User: The target is uL18, a bacterial protein of the large ribosomal subunit that binds 5S ribosomal RNA. The sequence shown may be only one domain of it.
Target sequence: MLNKKSQSHKRKKLRIRKKVEGTAERPRMAIHKSNRYVYVQFVDDLNGRVLLSVSSSSLKLKHSANIKAAASLGAAAGEKALASGIKQVVFDRGGYIYHGKVRAFADSCRKAGLKF
The binder is a nanobody, numbered sequentially along the chain.
Starting binder: QVQLVESGGGPVEAGGSLRLSCAASGRTSSIYAMAWFRQAPGKEREFLSVLFWKGGSASIADSVKGRFTMSRDPAKITVYLQMNGLKPEDTAVYYCAAILDYKEPGLSRAGRYDDWGQGTQVTVSS

Computed backbone of the complex, before any changes:
């Protein structure tokens, strides 16, 4: 059912997750992309819980999947994380190349005050 | 809507310190975040710091990082701005602001805030 590219991406995601673990004090900030939107989760792997989720679709943007949306998501994610008491994270790129949307997201998170 | 009252401003010599206070009243249970801004004569309001109420975390603008810190007293529904190493360039009216409903990201922008205090003057002499 899955094509070669989809299976290769899934395996890369798994390898990165093995190297990145989050806690309540320093959650794993995991970015996810779809055709329609970008979203982020803050995960406490030690306790198996998602502490916070933010989606570009919830931000009432005209375009929910472009670089501008990723930057807006990063600002919202950083601000909401700080509002929840999350000051620092381990960034999990989800197997995506660190450039374009992922970079715009991360830069906006740091500008909001989140450390990683 | 909340009411915000700043205090603690005044004249201070260069190198000195001041602690500003901002007490909130009204619908204080709805506060999402409170912030400090300042406005020097002829300039636009400048973001200094924001404190997120639920977690008590603060983010400080790079221009004053290391000299200014923001804190709160949740029992008094009050935020503080501790200002150390003051310079004549810090002379401004200092404003407290609050946001009750988070709608758009970018809390360093003055337009995001629903309620504002009247401001307190800080004058730093050389």
């Amino acid at each position: 059912m899955l094509n070669k590219k989809s299976q290769s991406h899934k395996r890369k995601k798994l390898r990165i997750r093995k190297k990145v673990e989050g806690t309540a004090e320093r959650p794993r900030m995991a970015i996810h992309k779809s055709n329609r939107y970008v979203y982020v989760q803050f995960v406490d792997d030690l306790n198996g819980r998602v502490l916070l989720s933010v989606s570009s679709s919830s931000l009432k943007l005209k375009h929910s999947a472009n670089i501008k949306a990723a930057a807006s998501l990063g600002a919202a994610a950083g601000e909401k994380a700080l509002a929840s008491g999350i000051k620092q994270v381990v960034f999990d790129r989800g197997g995506y190349i660190y450039h374009g949307k992922v970079r715009a997201f991360a830069d906006s998170c740091r500008k909001a005050g989140l450390k990683f | 809507q909340v009411q915000l009252v700043e205090s603690g401003g005044g004249p201070v010599e260069a190198g000195g310190s001041l602690r500003l206070s901002c007490a909130a009243s009204g619908r204080t249970s709805s506060i999402y975040a409170m912030a400090w801004f300042r406005q020097a004569p002829g300039k636009e309001r400048e973001f200094l710091s924001v404190l997120f109420w639920k977690g008590g975390s603060a983010s400080i603008a790079d221009s004053v990082k290391g000299r200014f810190t923001m804190s709160r007293d949740p029992a008094k529904i009050t935020v503080y701005l501790q200002m150390n190493g003051l310079k004549p360039e810090d002379t401004a009216v200092y404003y407290c602001a609050a946001i009750l409903d988070y709608k758009e990201p970018g809390l360093s922008r003055a337009g995001r805030y629903d309620d504002w205090g009247q401001g307190t003057q800080v004058t730093v002499s050389s």
Which part of the target does it sit on?

Advisor: Mostly a helical surface with small residues (Ala75, Ala76, Ala83), the larger Leu82, and two charged ones, Glu79 and Lys80. Lys87 and Ala112 lie at its edge. All three of the binder's variable loops (CDRs) reach it. Both the structures and the outcomes discussed here are computed, judged at the modelled interface, and not measured.

User: The starting design is the first incumbent. In trial 1, is p.Tyr32His, in CDR1, a neutral change as far as predicted binding goes?

Advisor: No, it's predicted to be detrimental, so Tyr32 stays. In the incumbent, Tyr32 rests against target Ala83. The model gives no trustworthy placement for His32. Histidine's smaller, more polar ring probably suits this apolar alanine less well.

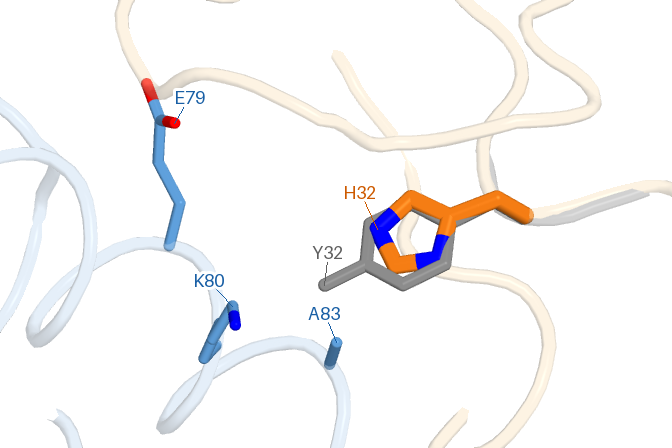
Close-up of p.Tyr32His laid onto the earlier design's pose, with the old side chain in gray, the new one in orange, and target residues Glu79, Lys80 and Ala83 in blue. In every panel, a dashed line is a polar contact in that particular model; the discussion ignores those that don't recur across predictions.

User: Trial 2 takes the same position to phenylalanine. Could you say whether after p.Tyr32Phe the binder is predicted to attach better than before?

Advisor: Yes, it is expected to attach better, and Phe32 is carried forward. The new ring keeps the contact with target Ala83, while binder Ser57, in CDR2, loses its contact with target Leu82. Shedding a hydroxyl that had no listed partner may suit this apolar spot.

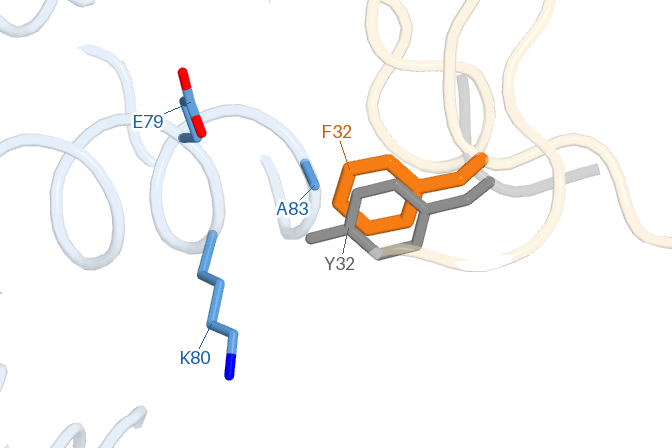
Close-up of p.Tyr32Phe beside target residues Glu79, Lys80 and Ala83.

User: Trial 3 moves to CDR2. Is the p.Ser59Leu variant predicted to be an improvement on the incumbent?

Advisor: No, it's a large step backward in the predictions, and Ser59 stays. Its side chain hydrogen-bonds to the backbone of target Ala112. Leucine cannot make that bond, which probably contributes to the loss, though its own position is not reliably modelled.

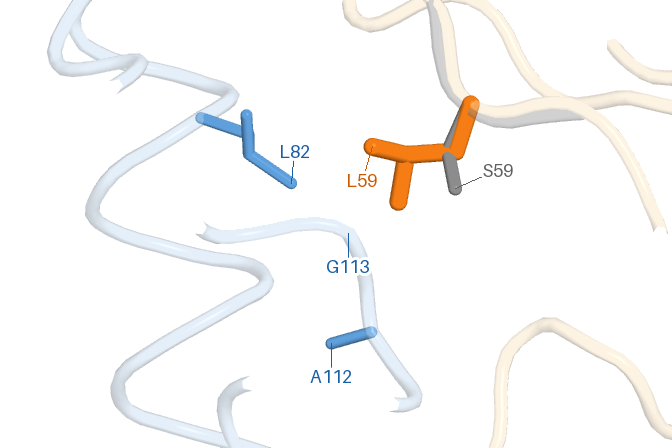
Close-up of p.Ser59Leu laid onto the earlier design's pose, with target residues Leu82, Ala112 and Gly113.

User: In trial 4, is p.Leu107Ile, in CDR3, a neutral change for predicted binding?

Advisor: Yes, it's predicted to be about neutral, so the incumbent keeps Leu107. Either residue touches target Glu79 and hydrogen-bonds to it through its own backbone. The two side chains are alike in size and greasiness, which fits the even result.

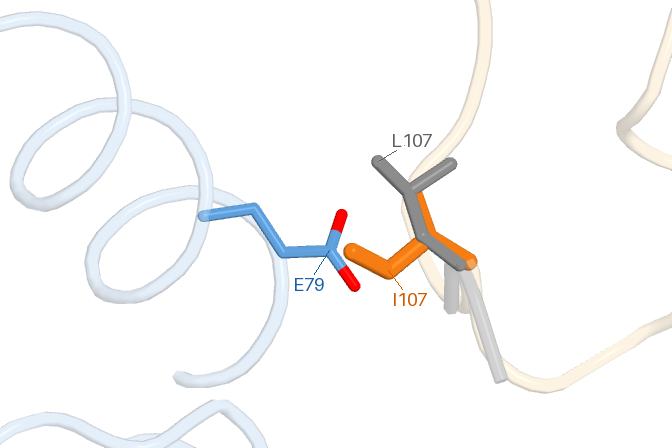
Close-up of p.Leu107Ile beside target residue Glu79.

User: Trial 5 is p.Pro105Lys, also in CDR3. Does the binder attach better than before in the predictions?

Advisor: No, it is predicted to attach far less well, and Pro105 remains. That proline lies against target Ser72, Ala75 and Ala76, a patch of small side chains. A long, charged lysine is probably a poor match there; the model cannot settle where it goes.

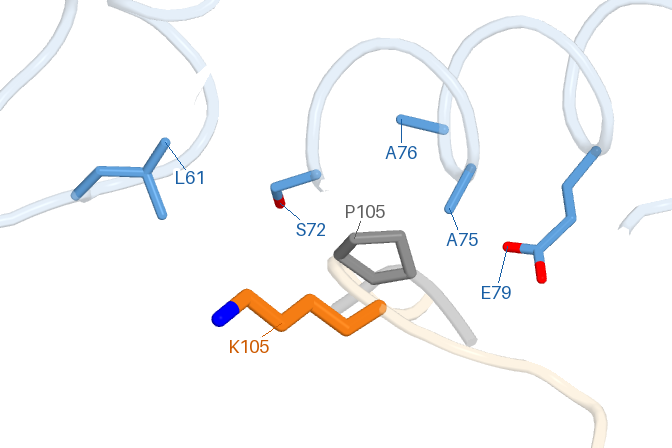
Close-up of p.Pro105Lys laid onto the earlier design's pose, with target residues Leu61, Ser72, Ala75, Ala76 and Glu79.

User: Trial 6 tries the opposite charge. Is p.Pro105Glu predicted to improve on the incumbent?

Advisor: No, it's another large step backward by prediction, and Pro105 stays again. The same contacts with Ser72, Ala75 and Ala76 are at stake, and Glu105 has no dependable position. Since either charge fares badly, charge itself seems unwelcome on this patch.

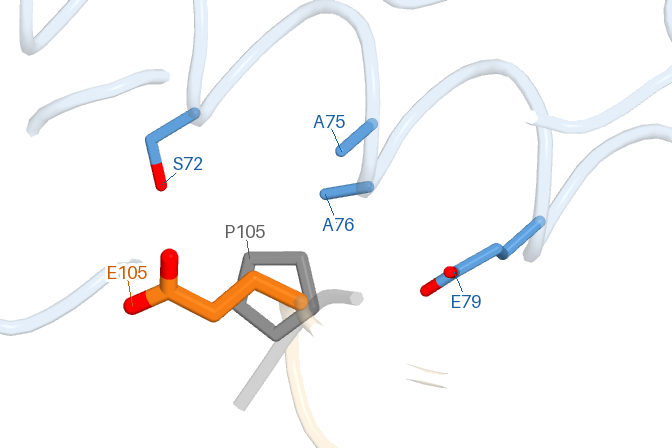
Close-up of p.Pro105Glu laid onto the earlier design's pose, with target residues Ser72, Ala75, Ala76 and Glu79.

User: Trial 7 returns to CDR2. Is p.Phe52Pro neutral as far as predicted binding goes?

Advisor: No, it's predicted to be strongly detrimental, so Phe52 is kept. Its ring covers target Glu79, Leu82 and Ala83. Proline is smaller and has no aromatic ring, so it probably covers them less well, but its modelled placement is too uncertain to read.

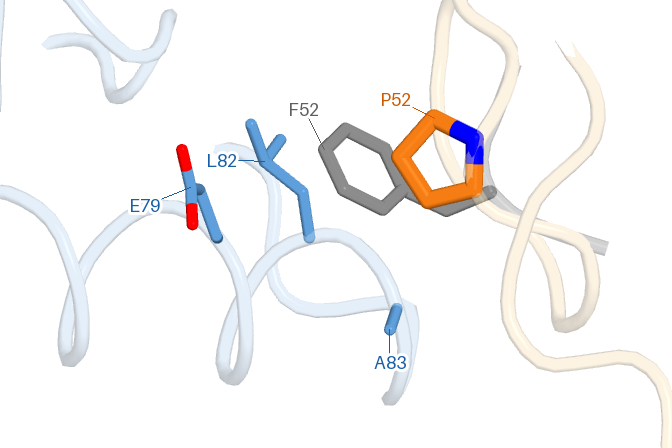
Close-up of p.Phe52Pro beside target residues Glu79, Leu82 and Ala83.

User: Trial 8 combines p.Phe32Ser + p.Tyr102Gly + p.Pro105Ser + p.Leu107Tyr. Is the binder predicted to attach better than before?

Advisor: No, far less well by prediction, and none of the four is carried forward. Phe32 had touched target Ala83, and Pro105 the Ser72, Ala75 and Ala76 patch. Tyr102 had contacted Glu79 and Lys80 and hydrogen-bonded to Glu79, which Leu107 also held. Three of the changes shrink a side chain, so lost contact is a likely factor, but the blame cannot be divided among them.

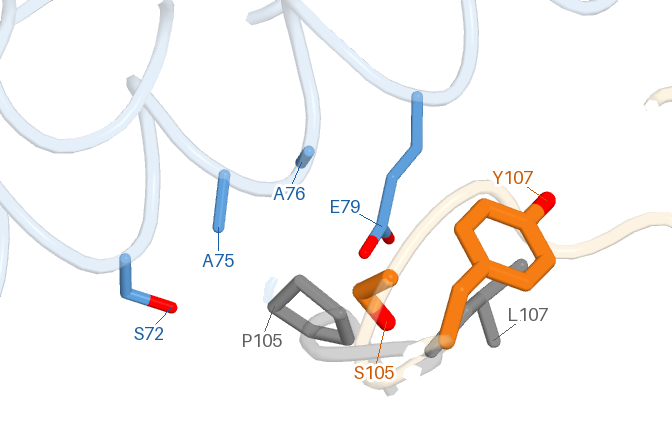
Close-up of two of the changes, p.Pro105Ser + p.Leu107Tyr, laid onto the earlier design's pose, with target residues Ser72, Ala75, Ala76 and Glu79.

User: In trial 9, is the p.Leu107Met variant predicted to be an improvement on the incumbent?

Advisor: No, it's a large predicted step backward, and Leu107 stays. The contacts don't explain this: methionine is also apolar, and the hydrogen bond to target Glu79 comes from the binder's backbone, which both residues have. The model simply finds no dependable arrangement for Met107.

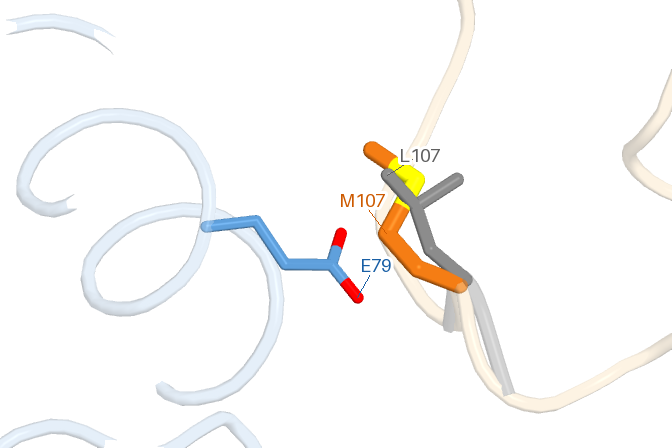
Close-up of p.Leu107Met laid onto the earlier design's pose, with target residue Glu79.

User: Trial 10 is p.Tyr102Lys, in CDR3. Is that neutral for predicted binding?

Advisor: No, it's predicted to be strongly detrimental, so Tyr102 remains. Tyr102 hydrogen-bonds to target Glu79 and lies against Glu79 and Lys80. Lysine could in principle attract Glu79, but it gives up the aromatic ring, which probably matters more. Its placement is unreliable.

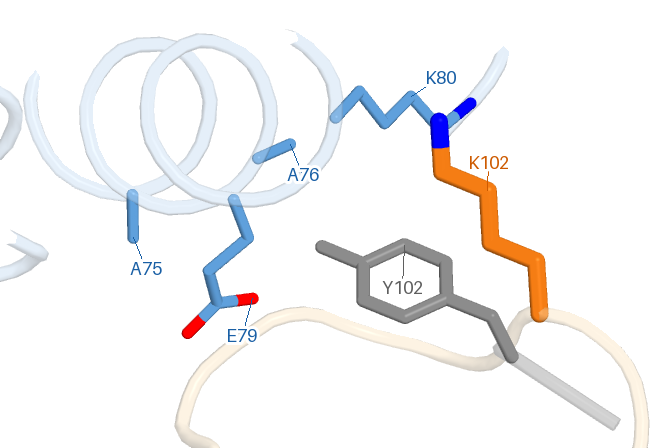
Close-up of p.Tyr102Lys laid onto the earlier design's pose, with target residues Ala75, Ala76, Glu79 and Lys80.

User: Trial 11 is p.Ser57Tyr, in CDR2. Does the binder attach better than before in the predictions?

Advisor: No, it is expected to attach far less well, and Ser57 stays. This small residue touches target Lys87. Tyrosine is much bulkier and may not fit in the space, though no clear position for it emerges.

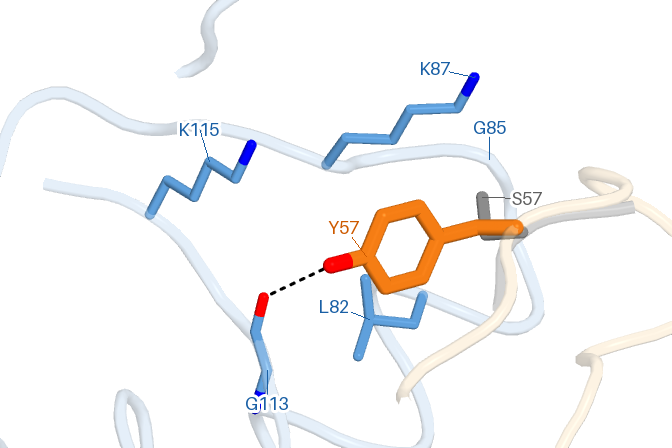
Close-up of p.Ser57Tyr beside target residues Leu82, Gly85, Lys87, Gly113 and Lys115.

User: In trial 12, is p.Phe52Tyr predicted to be an improvement on the incumbent?

Advisor: Yes, a large predicted improvement, and Tyr52 is carried forward. It keeps the contacts with target Glu79, Leu82 and Ala83, and its side chain gains a hydrogen bond to the backbone of Ala112. Binder Ser59 loses its own bond there, so this is partly an exchange, and the contacts don't fully explain so large a gain.

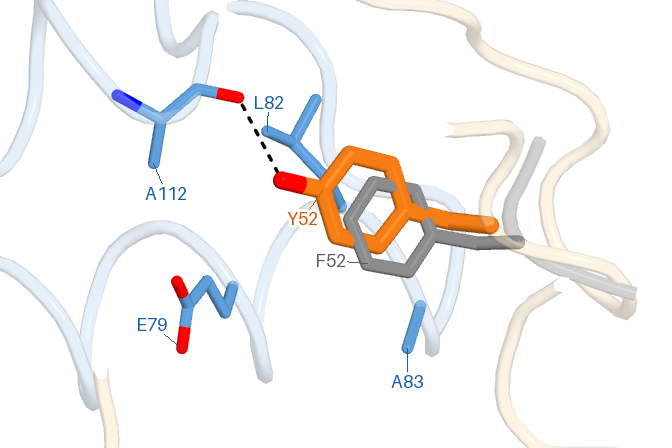
Close-up of p.Phe52Tyr beside target residues Glu79, Leu82, Ala83 and Ala112.

User: Trial 13 is p.Gly106Glu, in CDR3. Is it neutral as far as predicted binding goes?

Advisor: No, it's predicted to be strongly detrimental, so Gly106 stays. The glycine's backbone hydrogen-bonds to target Glu79. A glutamate here puts a second negative charge near that residue, and repulsion is a plausible reason for the loss. Glu106 itself is not confidently placed.

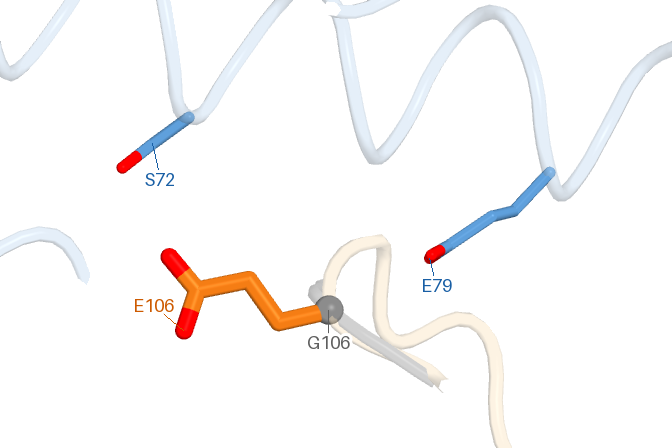
Close-up of p.Gly106Glu laid onto the earlier design's pose, with target residues Ser72 and Glu79.

User: Trial 14 combines p.Phe32Tyr + p.Gly55Thr + p.Ser57Thr + p.Asp101Asn. Is the binder predicted to attach better than before?

Advisor: Yes, it is predicted to attach better, and all four are carried forward. In CDR2, Thr55 replaces a glycine with only marginal contacts. Its side chain hydrogen-bonds to the backbone of target Leu82 and Ala83, and it touches Ser84 and Gly85. Thr57 bonds to the backbone of Leu82 and rests on Leu82 and Lys87. Ser59 regains its bond to Ala112 as Tyr52 gives up its own. Tyr32 makes only slight contact, and position 101 has no steady contact before or after. The threonines' new bonds may help, but no single change can be credited.

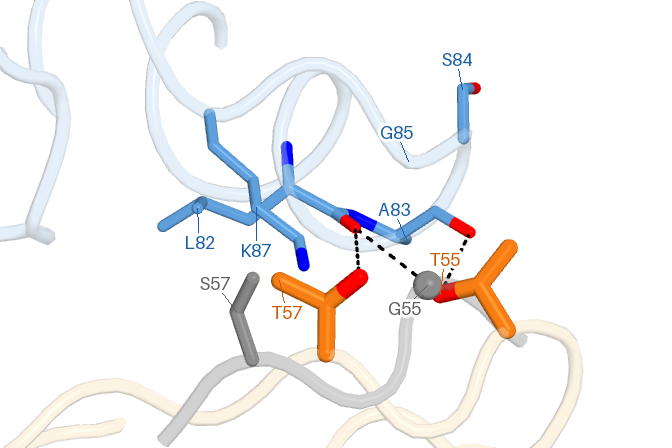
Close-up of two of the changes, p.Gly55Thr + p.Ser57Thr, beside target residues Leu82, Ala83, Ser84, Gly85 and Lys87.

User: Trial 15 combines p.Tyr32Phe + p.Tyr52Met + p.Tyr102Asn + p.Pro105Gly. Is this variant predicted to be an improvement on the incumbent?

Advisor: No, it's a large step backward in the predictions, and none of it is kept. Tyr52 had covered target Glu79, Leu82 and Ala83; Tyr102 had held Glu79 and touched Lys80; Pro105 had rested on Leu59, Ser72, Ala75 and Ala76. Losing two aromatic rings at the heart of the interface is a likely factor, but the changes were not separated.

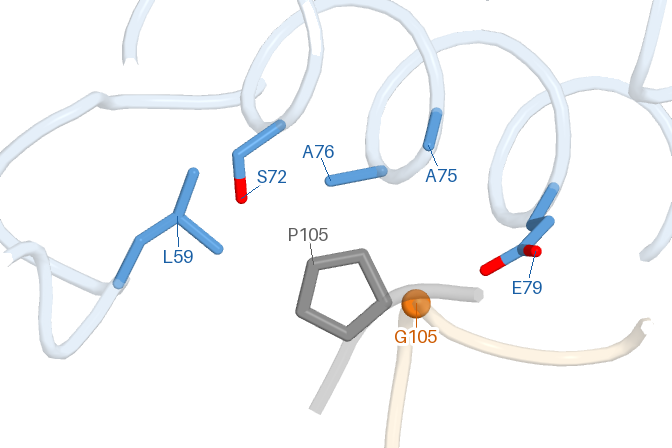
Close-up of one of the changes, p.Pro105Gly, laid onto the earlier design's pose, with target residues Leu59, Ser72, Ala75, Ala76 and Glu79.

User: Which design is best overall?

Advisor: The one from trial 14, predicted to be far better than the start, with a moderately confident interface. It differs from the start by Tyr52, Thr55, Thr57 and Asn101; position 32 is back to tyrosine.
Final binder: QVQLVESGGGPVEAGGSLRLSCAASGRTSSIYAMAWFRQAPGKEREFLSVLYWKTGTASIADSVKGRFTMSRDPAKITVYLQMNGLKPEDTAVYYCAAILNYKEPGLSRAGRYDDWGQGTQVTVSS

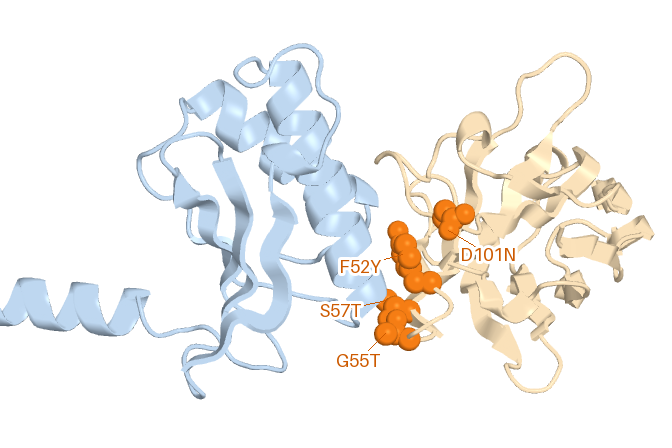
The whole final complex, target in pale blue and binder in pale orange, with the side chains that differ from the start shown as orange spheres.

User: So what does this target want from a binder?

Advisor: The predictions favor an aromatic residue at 52, tyrosine well above phenylalanine, over Glu79, Leu82 and Ala83; proline is disfavored. They favor keeping Tyr102 beside Glu79 and Lys80, since lysine fares badly there. Position 105 wants proline against the small-residue patch, and neither charge. Gly106 should not become glutamate next to Glu79. Position 107 accepts leucine or isoleucine, but not methionine, for reasons that remain unclear.

At the CDR2 edge, the predictions favor small side chains that can hydrogen-bond to the target's backbone: serine at 59, not leucine, and probably threonine at 55 and 57, though those two were only tried together with other changes. Tyrosine at 57 is disfavored. Position 32 is less settled: phenylalanine beats tyrosine in the starting design, yet tyrosine belongs to the best combination. Histidine does worse there.